Substitutions in a minibinder designed against UPF0102 protein A3B32_00620

The target was UPF0102 protein A3B32_00620 from Candidatus Uhrbacteria.

Target sequence: MMTIGQRGERIAARYLMQQGYRVLVRGWHGGGCEIDLIALDGDEVVFVEVKTRRNIAMGFPEQAVGTAKLRHIERGAQAWLLAHDPKTRWRVDVVSILYRDGTPHLTHFRGIGYA

Starting binder sequence: MKKFFLSVVEAFKDDPEVLSYFKQVMAGKLTIKDLEKKLRKLKKKYKNDPNISEEVDDHIESLELLIIILQPHRKNQ

All structures were computed, and every effect on binding is a prediction drawn from them, not a measurement.

The I60V/E64L/L65A variant was predicted to impair binding relative to the starting sequence. In binder helix 4, Glu64 had formed a salt bridge with target Arg7 and a hydrogen bond with Tyr99, while Leu65 lay against target Arg14 and Tyr15 and Ile60 only grazed Arg7. Leucine cannot supply those polar interactions, and alanine covers little surface, so either loss may have mattered. The variant could not be placed reliably on the target, and the starting design remained the parent sequence.

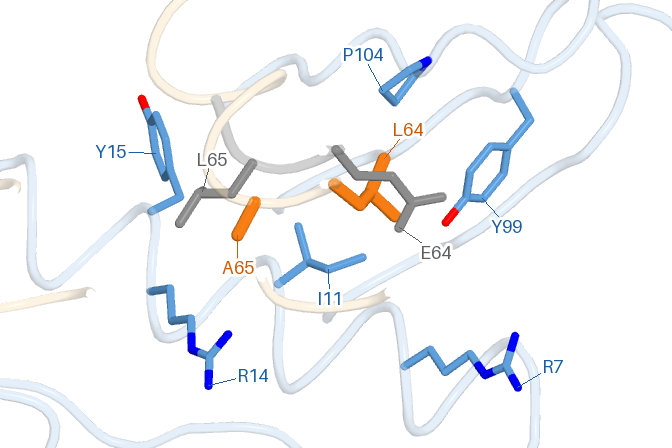
Close-up of E64L/L65A near target Arg7, Arg14, Tyr15 and Tyr99, with old side chains in gray, new ones in orange and target residues in blue. These views use one predicted model apiece and draw its polar contacts as dashes; the text follows the consensus of the predictions, so the two can differ.

The D57E/L65I/H73M variant was predicted to improve binding greatly. Within helix 4, Ile65 retained the contact with target Arg14 but exchanged Tyr15 for Ile11, a natural partner for a branched hydrocarbon. Glu57 hardly reached target Arg7, with which Asp57 had made a salt bridge, and neither residue at position 73 held a steady contact. Elsewhere, binder Ala11 met target Gln18, and binder Glu61 lost contact with Ile11. These changes did not readily explain so large a gain. The variant became the parent sequence.

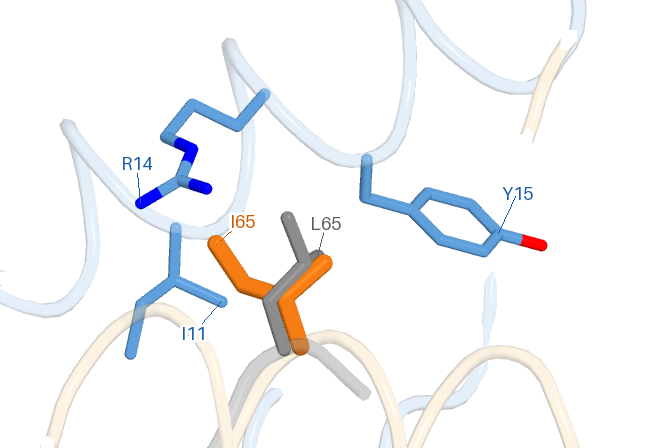
Close-up of L65I with target Ile11, Arg14 and Tyr15.

For F4I/L39E/I67V, the prediction was severely impaired binding. All three binder positions had been peripheral, with Phe4 of helix 1 near target Gln18, and Leu39 of helix 3 and Ile67 of helix 4 near target Thr103 and Pro104. Such light contacts did not explain why no dependable complex emerged. Shrinking or charging hydrophobic residues may instead have disturbed the binder's own fold.

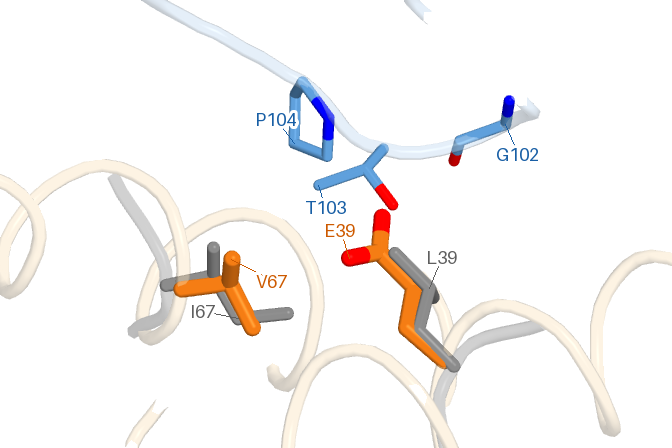
L39E/I67V overlaid on the parent pose, with target Gly102, Thr103 and Pro104.

F12Y/L39A/D58N was predicted to impair binding sharply. Binder Asp58, in helix 4, had formed a salt bridge with target Arg10, which neutral asparagine cannot reproduce. Phe12 and Leu39 had only skimmed the target. The lost charge was a plausible cause, but the binding mode was uncertain and the substitutions were not tested separately.

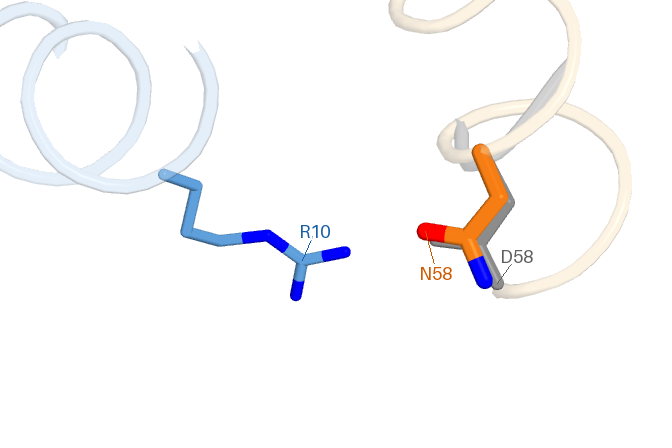
D58N overlaid on the parent pose, with target Arg10.

A large impairment of binding was predicted for L39I/E61K/I67A. Binder Glu61, in helix 4, had paired with target Arg7, Arg10 and Arg14. Lysine would put a positive charge into that cluster, probably turning attraction into repulsion. No reliable complex was obtained, and the substitutions at the peripheral Leu39 and Ile67 may also have contributed.

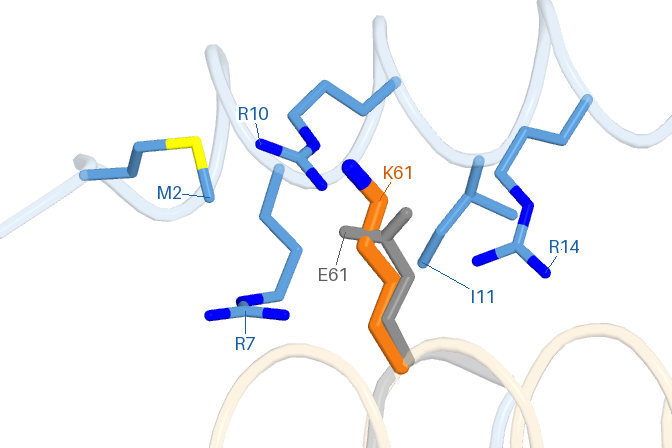
E61K overlaid on the parent pose, with target Arg7, Arg10, Ile11 and Arg14.

The I65F/Q71F variant was predicted to impair binding heavily. Binder Ile65 had rested against target Ile11 and Arg14, whereas Gln71, further along helix 4, had brushed Pro104 and His105. The variant's position on the target was unresolved. Since both leucine and isoleucine had been accommodated at position 65, a rigid aromatic ring may have been too bulky there.

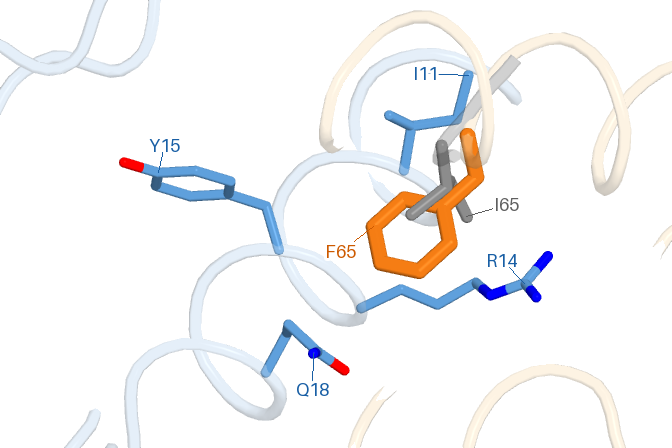
Close-up of I65F with target Ile11, Arg14, Tyr15 and Gln18.

With S62G/E64D/I67L, binding was predicted to be strongly impaired. Binder Ser62 had hydrogen-bonded to target Arg14, and Glu64 had hydrogen-bonded to target Tyr99 while leaning on Pro104. Ile67 had made little contact. Glycine removes the hydroxyl and tends to destabilize helices, and aspartate keeps the charge of glutamate but has less reach. Either could explain why the variant found no well-defined placement.

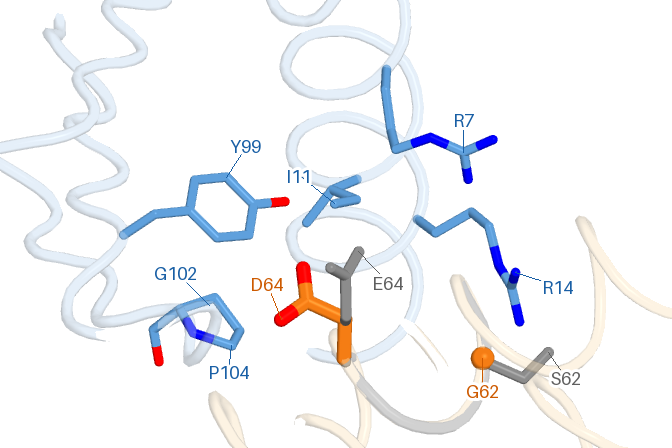
S62G/E64D overlaid on the parent pose, with target Arg7, Arg14, Tyr99 and Pro104.

L39V/R40N/I68H was predicted to impair binding substantially. Binder Ile68, in helix 4, had occupied a hydrophobic patch formed by target Tyr15, Pro104 and Leu106, a surface likely to suit polar histidine poorly. In helix 3, R40N removed the charge that had paired with target Asp101, and L39V shortened a marginal side chain. The modeled complex was too uncertain to distinguish these effects.

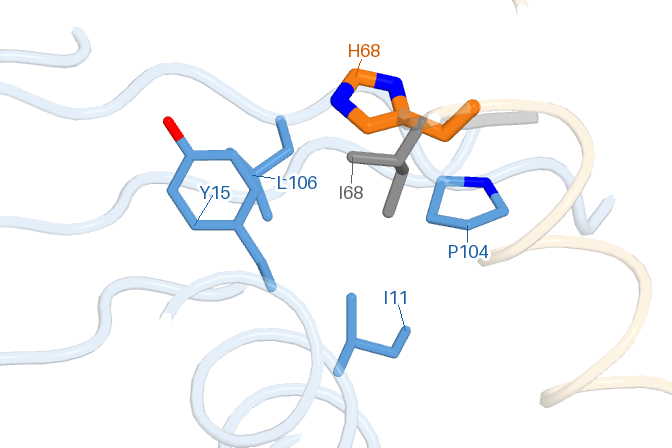
Close-up of I68H with target Ile11, Tyr15, Pro104 and Leu106.

The S62N/P72N variant was predicted to improve binding. Binder Asn62 preserved the hydrogen bond that serine had made with target Arg14. Asn72 formed a hydrogen bond to the backbone of target Leu106, where proline had made no lasting contact. Binder Glu61 also regained target Ile11, and binder Ile69 came against Tyr15. The new bond, and perhaps the removal of a proline from helix 4, could account for the gain, although neither substitution was tested alone. This variant became the parent sequence.

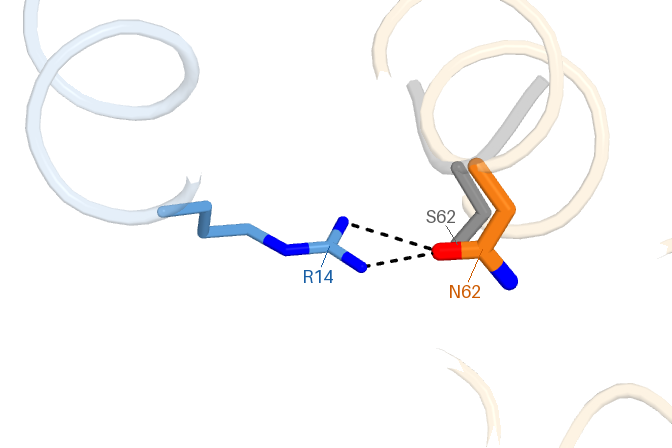
Close-up of S62N with target Arg14.

I65L/Q71R was predicted to leave binding essentially unchanged. Binder Leu65 returned to target Tyr15 at the expense of Ile11. Whereas Gln71 had hydrogen-bonded to target His105, the longer Arg71 lay along that residue and bonded to Thr103 and the Pro104 backbone. Binder Arg40 shifted a hydrogen bond from Thr103 to the Asp101 backbone, while binder Ala11 and Leu39 gained contacts with target Arg14 and Thr103, respectively. The gains and losses may have offset each other, and the parent sequence was kept.

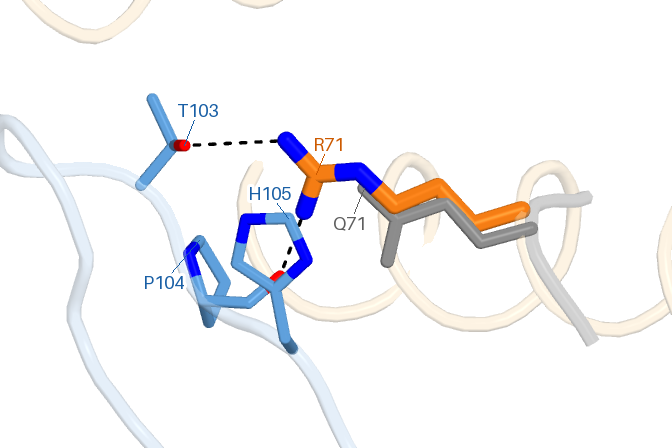
Close-up of Q71R with target Thr103, Pro104 and His105.

The F12M/E36A/E64D substitutions were predicted to impair binding markedly. Binder Glu36, in helix 3, had rested on target Thr103, and Phe12 had only just reached Arg14. Glu64 had linked target Arg7 and Tyr99. This was another variant containing Asp64 that yielded no trustworthy complex, consistent with a need for glutamate's length, although the accompanying substitutions left that unproven.

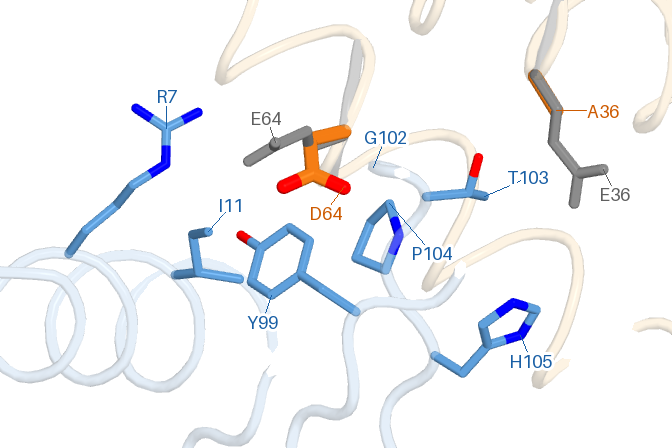
E36A/E64D overlaid on the parent pose, with target Arg7, Tyr99, Thr103 and Pro104.

Binding was predicted to be greatly impaired by E36N/E61R/I67T. Binder Glu61 had formed salt bridges with target Arg10 and Arg14, and arginine, like lysine earlier, would probably be repelled there. Asn36 shortened the side chain that had touched target Thr103, and Thr67 made a peripheral position more polar. With no secure binding mode to inspect, charge reversal remained the likeliest explanation.

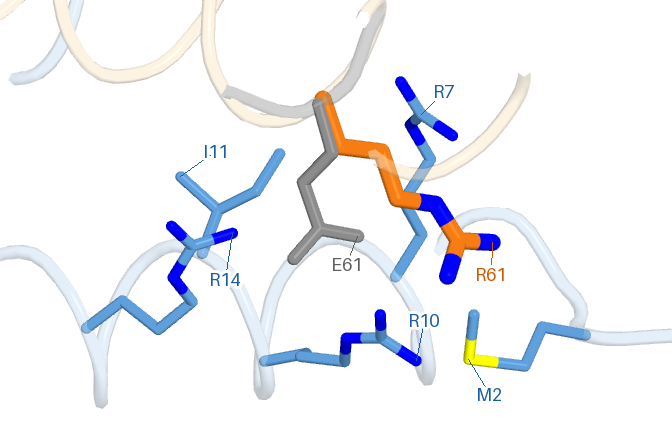
E61R overlaid on the parent pose, with target Arg7, Arg10, Ile11 and Arg14.

For E64A/Q71H, the models predicted much impaired binding. Alanine removed the carboxylate with which binder Glu64 had engaged target Arg7 and Tyr99, and histidine may not have preserved the hydrogen bond from Gln71 to target His105. The resulting complex was unreliable. Leucine, aspartate and alanine at position 64 had each appeared only in impaired variants, suggesting that both charge and reach mattered.

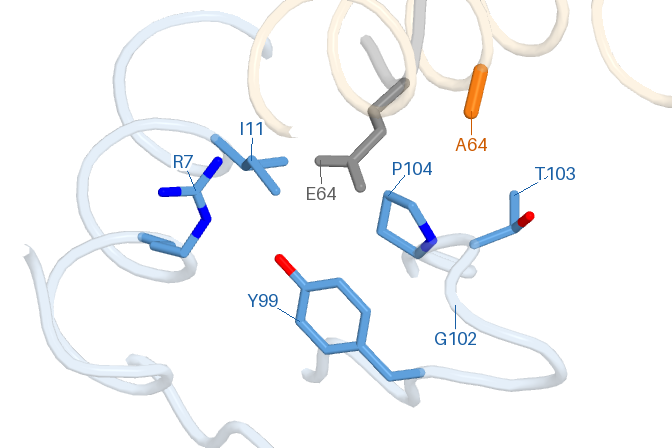
Close-up of E64A with target Arg7, Ile11, Tyr99 and Pro104.

A11G/I69D was predicted to impair binding considerably. Binder Ile69, in helix 4, had lain against target Tyr15 and Gln18, and aspartate would place a charge against that uncharged surface. Binder Ala11 had made only faint contact with Arg14 and Gln18, but glycine may have loosened helix 1. The variant could not be positioned with confidence.

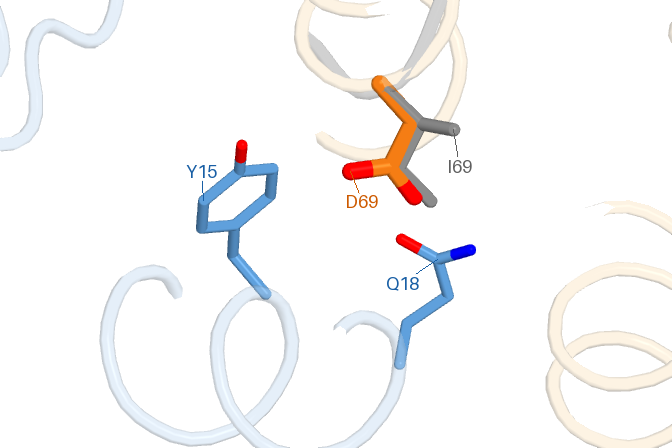
I69D overlaid on the parent pose, with target Tyr15 and Gln18.

The V8L/A11W/I68L variant was predicted to impair binding severely. Binder Val8 and Ala11 had sat just at the edge of target Gln18, where larger residues, especially tryptophan, may have lacked room. Leu68 kept the hydrophobicity of Ile68 but changed the shape presented to target Tyr15, Pro104 and Leu106. No convincing complex was found, so it remained unclear whether leucine alone would be tolerated.

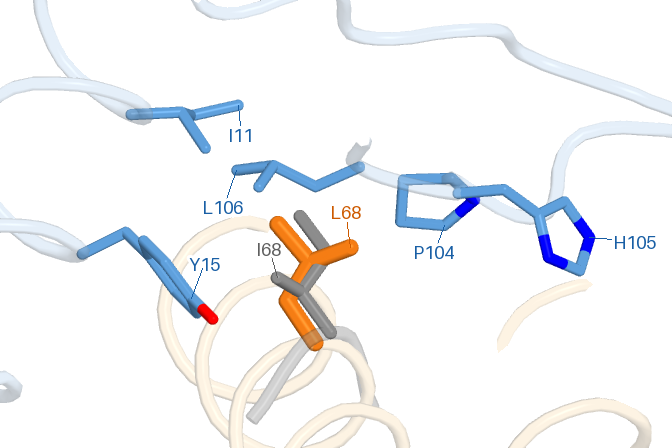
Close-up of I68L with target Tyr15, Pro104 and Leu106.

F12Y/E36Q/N62Y carried a prediction of strongly impaired binding. Binder Asn62 had hydrogen-bonded to target Arg14, Phe12 had grazed the same residue, and Glu36 had contacted Thr103. The variant's placement was uncertain. Serine and asparagine had both served at position 62, whereas variants with glycine or tyrosine fared poorly, suggesting a preference for a small polar side chain.

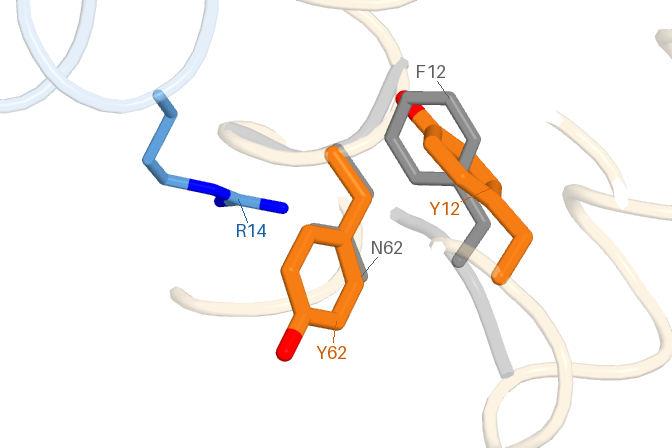
F12Y/N62Y overlaid on the parent pose, with target Arg14.

The V8T/I65L/Q71R variant was predicted to improve binding. Threonine resembles valine in shape but carries a hydroxyl, and binder Thr8 formed a hydrogen bond with target Gln18, which Val8 had scarcely contacted. Neighboring Ser7 also engaged Gln18 more closely. Leu65 again exchanged target Ile11 for Tyr15, and Arg71 bonded to Thr103, His105 and the Pro104 backbone. Binder Arg40 lost its hydrogen bond to Thr103, and Glu64 lost its salt bridge with Arg7 but kept its bond to Tyr99. Because I65L/Q71R alone had been neutral, the gain was attributable to V8T in this background. The variant became the parent sequence.

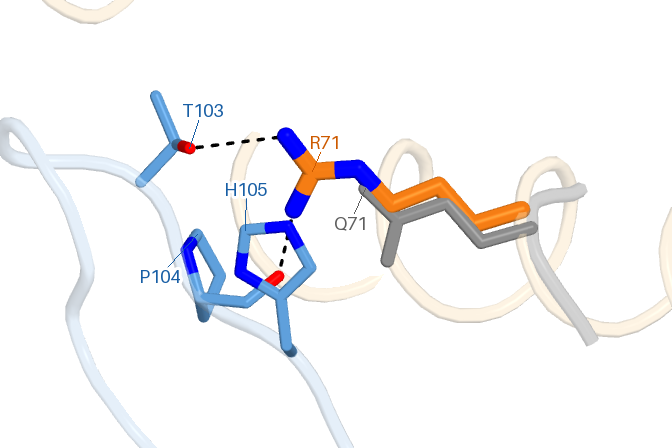
Close-up of Q71R with target Thr103, Pro104 and His105.

R71T/N72I was predicted to impair binding by a wide margin. Binder Arg71 had spanned target Thr103 to His105, and Asn72 had hydrogen-bonded to Tyr15 and the Leu106 backbone. Threonine is probably too short to replace the former, and the isoleucine side chain cannot form hydrogen bonds. No reliable complex was obtained, and the parent sequence was retained.

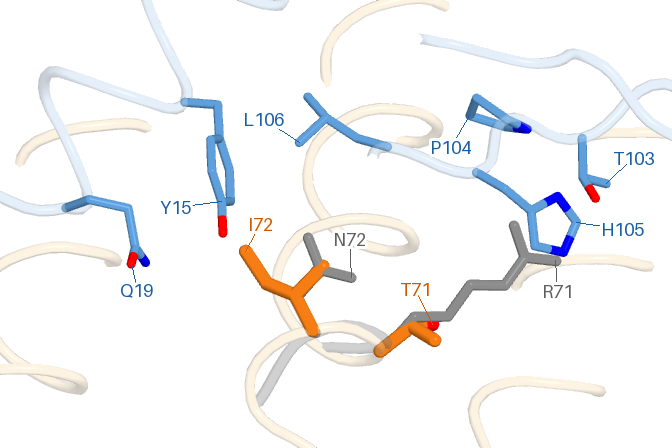
R71T/N72I overlaid on the parent pose, with target Tyr15, Thr103, Pro104, His105 and Leu106.

The best design overall carried V8T/D57E/S62N/Q71R/P72N/H73M, with position 65 restored to leucine. Its interface was modeled with confidence, and it was predicted to bind far better than the starting design.

Final binder sequence: MKKFFLSTVEAFKDDPEVLSYFKQVMAGKLTIKDLEKKLRKLKKKYKNDPNISEEVEDHIENLELLIIILRNMRKNQ

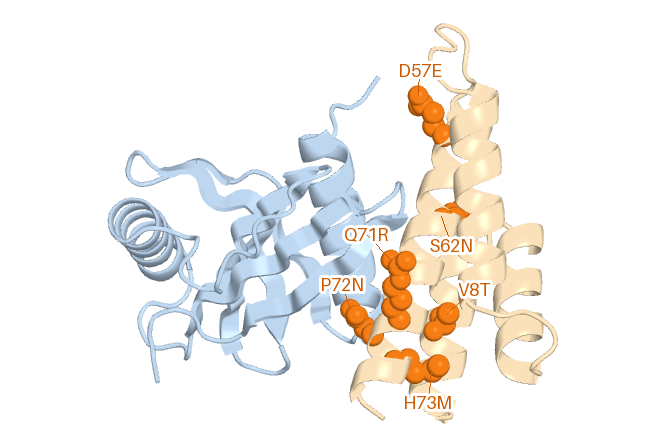
The final complex, with the target in pale blue, the binder in pale orange and side chains that differ from the start as orange spheres.

Taken together, the predictions favored a binder whose helix 4 combined acidic, aliphatic and hydrogen-bonding side chains. Asp58 and Glu61 complemented the target's Arg7, Arg10 and Arg14 cluster, and Glu64 reached target Tyr99. Leucine or isoleucine at position 65, with Ile68 and Ile69, covered the surface around target Tyr15, Pro104 and Leu106. Around this core, the models favored small polar residues at binder positions 7 and 8 for target Gln18 and at 62 for Arg14, glutamine or arginine at 71 for His105, and asparagine at 72 for Tyr15 and the Leu106 backbone. From helix 3, Arg40 and Lys43 held the target loop at Asp101 and Gly102.

The predictions disfavored positive charge at binder position 61, loss of the acid at 58, replacement of Glu64, aromatic bulk at 11, 62 or 65, and polar residues at 68 or 69. Variants altering the lightly contacting Leu39 or Ile67 also fared poorly. Because the substitutions were made in combination, these preferences remained inferences from groups of changes.